Biochemist: A lone tryptophan sits at one end of a largely helical, aromatic-rich site on our target, a DUF393 domain-containing protein from Flavobacterium.

The target sequence is MQENNFFSKKGIGFDEYNSQLTLEAQQLADQLYEKKIRPNYFHFIAIPFGNFIKNYFFKLQILKGKEGFIISYIHAFSTFKKYLFLWMKYRKME

The starting design, a 66-residue minibinder, is SYNEIKELVNEIGSVLARKILNASSADEFFKVVLQMVSSKGKILEAVKSPDSPADLLKILEEIKNQ

In silico complex, binder last:
């Protein structure tokens, strides 16, 4: 089995990567908010789904088994998180 | 708060991805995929709610604990 340390059983590399993507999603949401872009259902549904399809099928992550699925998922979820954080800024959550 | 929601969302992503890593059968794998889909749907329902900040925190805590 080809082990990628990125997805070790302890998940240390994964947890750090996921946290970096979460921070990036927040920063990108701040930029969208400054541009006065409002989130809609297209942002929440279509864009993350398209991101998953692009990574999993077009970038051939499907060939990497569960690790490829997880990579595609976490990028799609990060896109979802970006628009969720944007929505939170418009709701002025404190 | 905003930070509480950010931390919960980050943790949920980690928890679900770990469940995929640890799935030992096709049935377990697909159950976790359904959980991922259900979790996003629950978050979106909370976003639609008139009282959405409190509803979002409640939903995120439920997802984390399932």

Structural biologist: Every structure and outcome here is computed, and none is measured. The binder's first helix runs past the target's polar D15, N18, S19 and T22, while its second covers the target's F69, Y73 and F80. Each round is compared with the parent sequence, the best design up to that point.

Biochemist: Start with N10Y. Is the prediction better, worse or a tie?

Structural biologist: Worse. In the binder's first helix, N10 hydrogen-bonds to target N18, S19 and T22. Tyrosine lies against those residues but bonds to the backbone of target D15 instead. A small amide probably suits this polar cluster better than a ring.

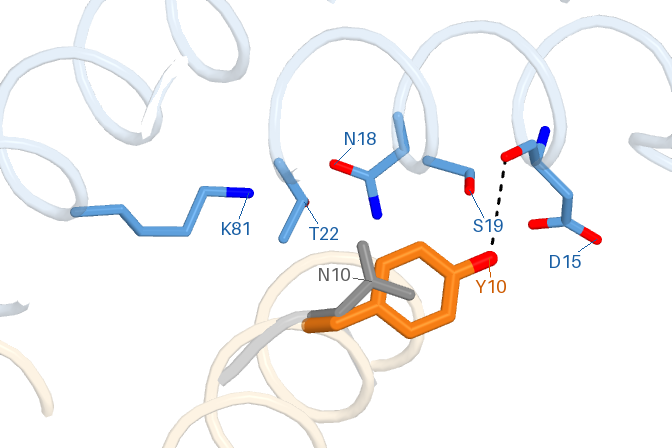
N10Y beside target N18, S19 and T22, with the old side chain gray, the new one orange and target residues blue. Here and below, any dashes link polar atoms that lie close in one sampled model; some don't hold up in repeat predictions, and the text doesn't count them.

Biochemist: Is P53V predicted to bind more tightly or more loosely?

Structural biologist: Neither, so proline stays. It rests on target M93 from the third helix, whereas valine only grazes that residue, suggesting the contact contributes little.

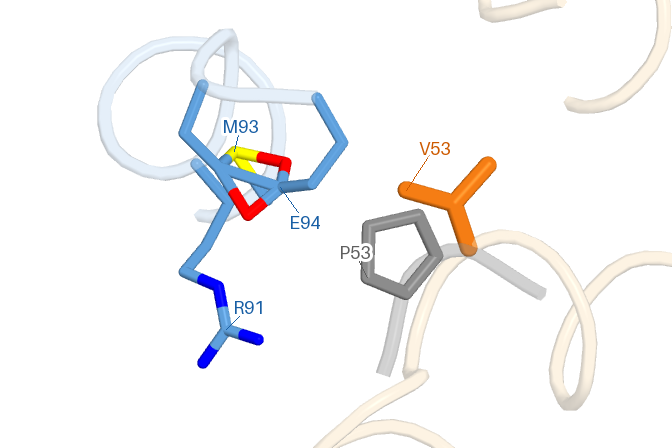
P53V near target R91, M93 and E94.

Biochemist: Would I5M+N10T bind better or worse?

Structural biologist: Worse, by prediction. In the first helix, methionine keeps I5's contact with target M88 and adds M93. Threonine still touches target T22 but loses all of N10's hydrogen bonds. That loss echoes N10Y, although the pairing prevents blaming either substitution alone.

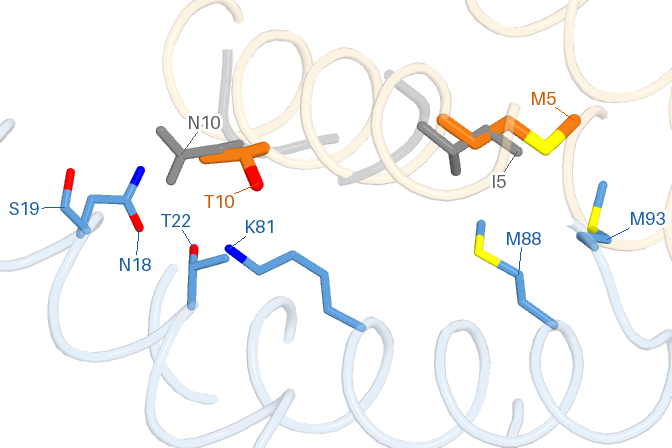
I5M+N10T with target N18, T22, M88 and M93.

Biochemist: Does Y2F+I20L enhance binding?

Structural biologist: No, predicted binding is unaltered, and neither is kept. At the start of the first helix, phenylalanine retains target M88 and adds Q26 and F85. At the far end, leucine retains target F69 and I70 but loses the packing and backbone hydrogen bond to K66. The effects may offset each other.

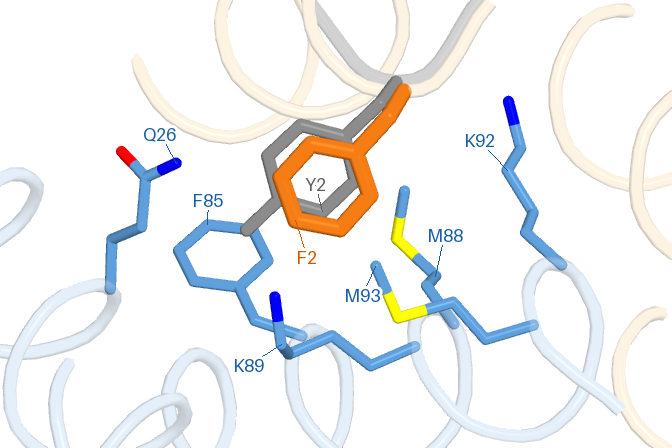
Y2F near target Q26, F85 and M88.

Biochemist: With R18Y, is computed binding increased, decreased or unchanged?

Structural biologist: Unchanged, so arginine stays. Its salt bridge from the first helix to target D15 gives way to a hydrogen bond, with the ring lying against target F14 and D15. That looks like an even trade.

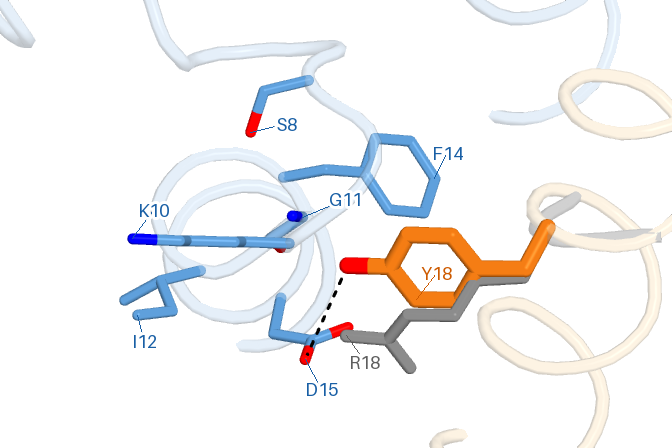
R18Y beside target F14 and D15.

Biochemist: Tell me what L21M does to predicted affinity.

Structural biologist: It leaves it unchanged, and leucine remains. Late in the first helix, either residue touches target F7 and I70 and bonds through its backbone to K66. The two similarly sized hydrophobic side chains appear interchangeable.

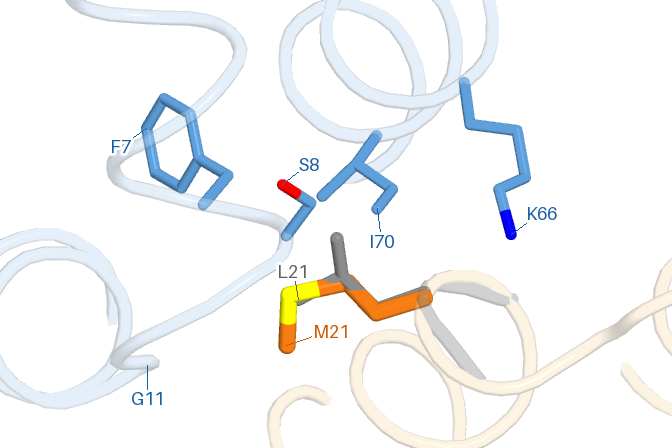
L21M with target F7, K66 and I70.

Biochemist: How would you tag K48Q: better, worse or tie?

Structural biologist: A predicted tie, so lysine stays. Both side chains lean on target Y41 from the second helix, and that contact apparently needs no positive charge.

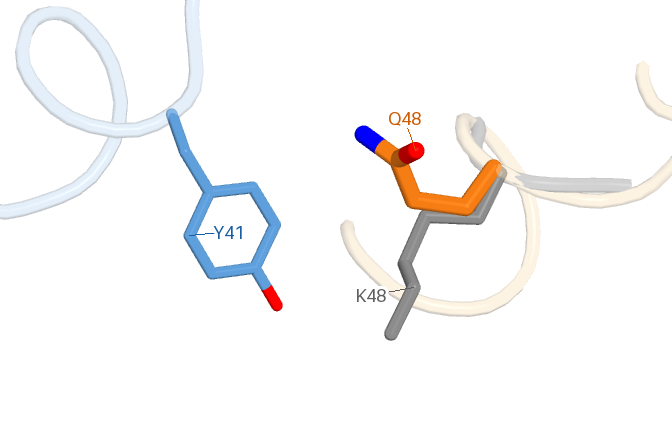
K48Q beside target Y41.

Biochemist: Is V47L+P53E a tighter or a looser binder than the parent sequence?

Structural biologist: Tighter in the predictions, and both substitutions carry forward. In the second helix, valine touches only the target's tryptophan, W87, while the longer leucine also reaches F44 and L84, plausibly filling a hydrophobic gap. Glutamate keeps proline's contact with target M93. Elsewhere, binder K40 meets target F80, and binder P50 loses its backbone bond to target R91. This round cannot divide the credit.

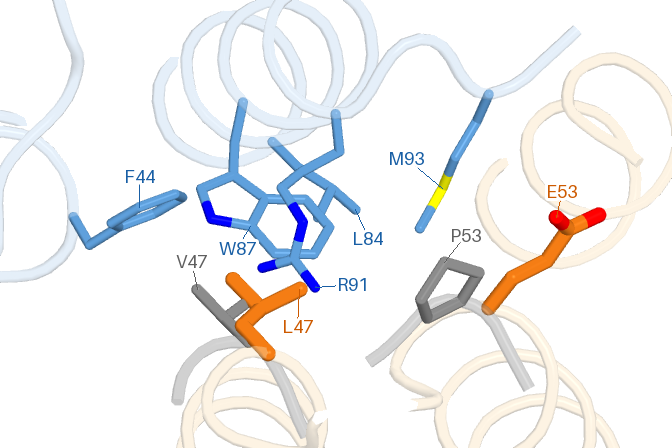
V47L+P53E with target F44, L84, W87 and M93.

Biochemist: Would you expect I20D+K40V to bind better or worse?

Structural biologist: About the same, as modelled, so neither is adopted. Aspartate gives up target K66 and F69, keeps I70 and hydrogen-bonds to Y73. In the second helix, valine touches target F77 as well as the F80 that lysine reaches. Extra hydrophobic packing there might mask a cost at position 20.

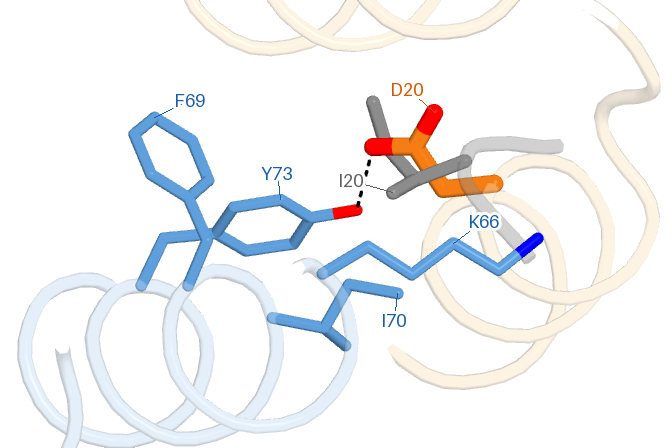
I20D among target K66, F69, I70 and Y73.

Biochemist: Does S14N strengthen binding?

Structural biologist: No, computed binding holds level, and the parent sequence stands. Midway along the first helix, serine hydrogen-bonds to target D15. Asparagine rests against D15 and bonds to target N18, exchanging one polar partner for another.

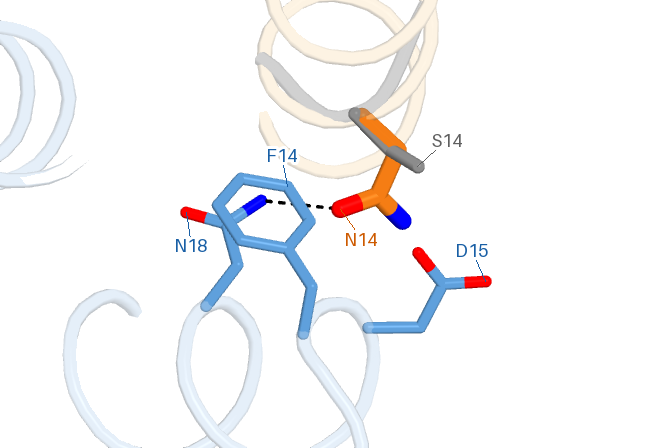
S14N near target D15 and N18.

Biochemist: Classify binding with K40I: increased, decreased or unchanged?

Structural biologist: Increased, by prediction, and I40 joins the parent sequence. Lysine touches target F80, whereas isoleucine spans F77 and F80. A branched hydrocarbon probably suits those rings better than a charged side chain. Valine reaches the same pair, but its effect is entangled with I20D.

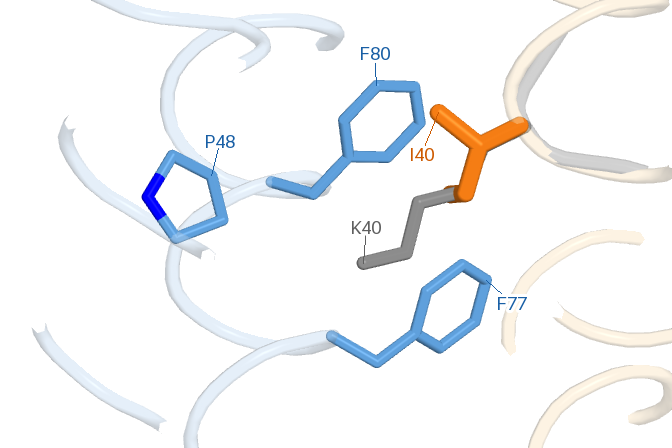
K40I beside target F77 and F80.

Biochemist: What does K6T do to affinity?

Structural biologist: Predicted affinity does not move, so lysine stays. From the first helix, threonine keeps target F85 but loses lysine's packing and hydrogen bond with Q26, which therefore seem dispensable.

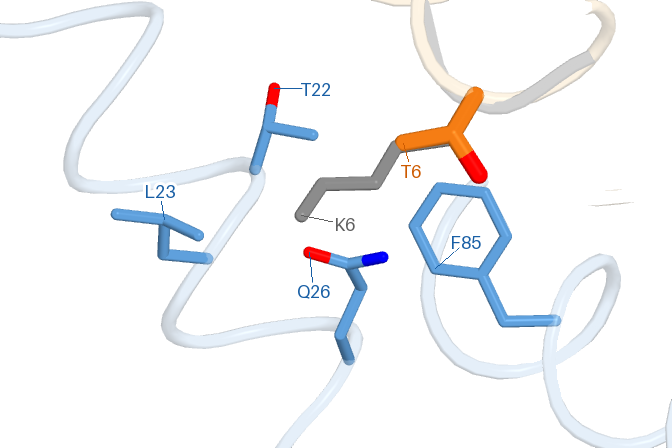
K6T near target Q26 and F85.

Biochemist: Better, worse or a tie for I5F?

Structural biologist: Worse, as computed, so isoleucine remains. It touches target M88, and phenylalanine adds L84 and F85. The contacts alone do not explain the decline, though the ring may be too bulky to sit comfortably.

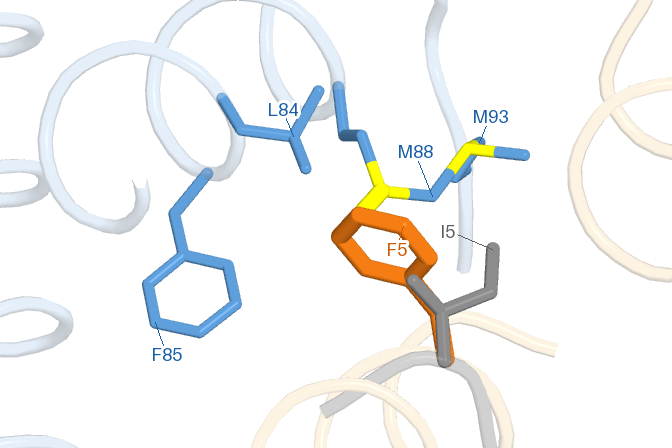
I5F with target L84, F85 and M88.

Biochemist: Does A17L make a tighter or a looser binder?

Structural biologist: A looser one in the predictions, and it is dropped. Alanine in the first helix sits against target F14. Leucine also reaches I70 and I74, while a hydrogen bond that binder S14 now makes to target N18 disappears. The larger side chain may wedge closely packed helices apart.

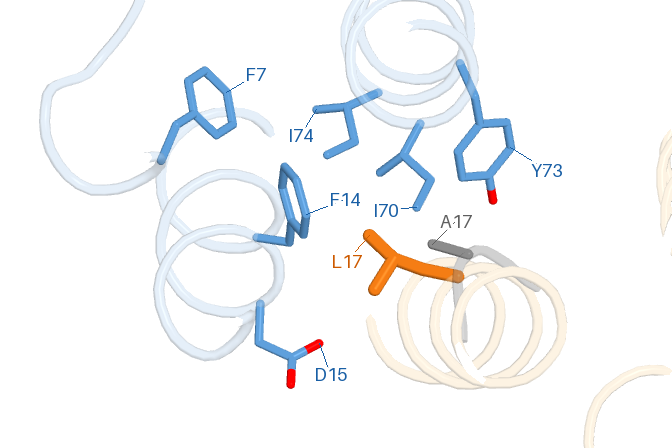
A17L among target F14, I70 and I74.

Biochemist: Would S14N bind better or worse on the present parent sequence?

Structural biologist: Better, by prediction, and it is kept. Serine here bonds to target D15 and N18, while asparagine again rests on D15 and bonds to N18. Those contacts offer no clear reason for a gain. The parent sequence has acquired I40 since the earlier tie, so the effect may depend on background.

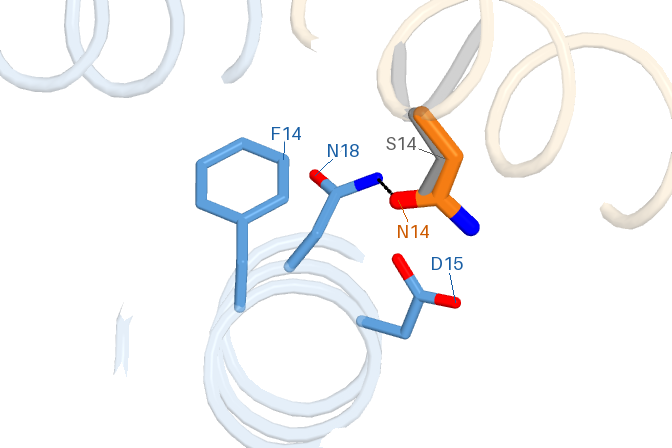
S14N with target F14, D15 and N18.

Biochemist: Does Y2K enhance binding?

Structural biologist: Yes, it enhances predicted binding and carries forward. Tyrosine at this stage touches target Q26, M88 and E94, and lysine touches M88, M93 and E94. Its flexible stem may suit the methionines and its charge the target's acidic end, though no salt bridge is modelled.

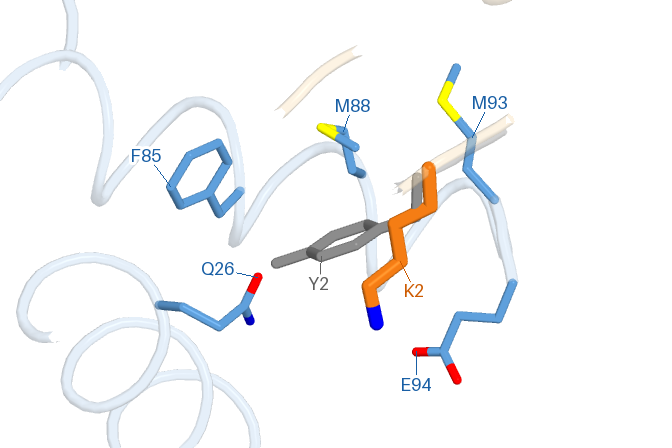
Y2K near target Q26, M88, M93 and E94.

Biochemist: Is binding increased, decreased or unchanged by E53V?

Structural biologist: Unchanged, as computed, so glutamate stays. Valine loses target M93 and finds no lasting partner. Position 53 again looks tolerant, which suggests that leucine drives the V47L+P53E gain, although V47L never appears alone.

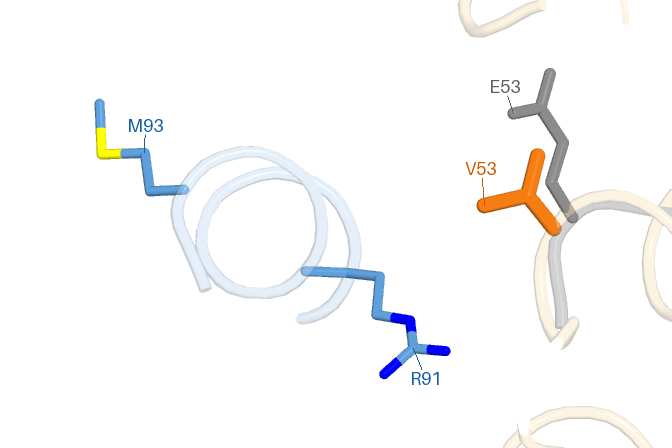
E53V near target R91 and M93.

Biochemist: Tell me what I20L by itself does to affinity.

Structural biologist: It lowers predicted affinity, so isoleucine stays. Leucine again keeps target F69 and I70 but loses the packing and backbone bond to K66, and binder M36 slips off target F69. Isoleucine's shape probably helps seat this end of the helix. Both earlier ties at position 20 involve a second substitution and a different parent sequence, either of which could hide a cost.

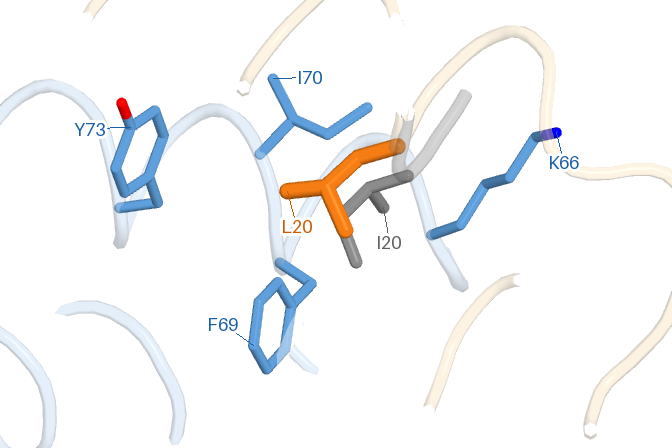
I20L among target K66, F69, I70 and Y73.

Biochemist: Which design comes out best overall?

Structural biologist: The one carrying Y2K+S14N+K40I+V47L+P53E, which is predicted to bind far better than the start, with a confidently modelled interface.

Its sequence is SKNEIKELVNEIGNVLARKILNASSADEFFKVVLQMVSSIGKILEALKSPDSEADLLKILEEIKNQ

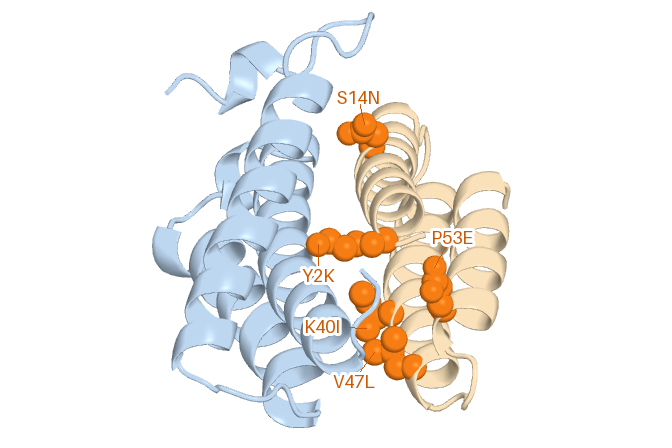
The final complex, with the target pale blue, the binder pale orange and side chains that differ from the start as orange spheres.

Biochemist: What does this target want from a binder?

Structural biologist: The predictions favor a hydrophobic face on the second helix. Binder F29, V33 and M36 cover target F69, binder I40 spans target F77 and F80, and binder I43, L44 and L47 continue that surface toward target F44 and W87.

On the first helix, they favor small amides at positions 10 and 14 facing target N18, isoleucine at 20 beside target K66, and lysine over tyrosine at 2 near target E94. Binder positions 6, 18, 21, 48 and 53 tolerate the alternatives tried.

They argue against giving up binder N10's hydrogen bonds, or placing a ring at 5 or leucine at 17 or 20. Added bulk can touch more of this target and still lower predicted affinity.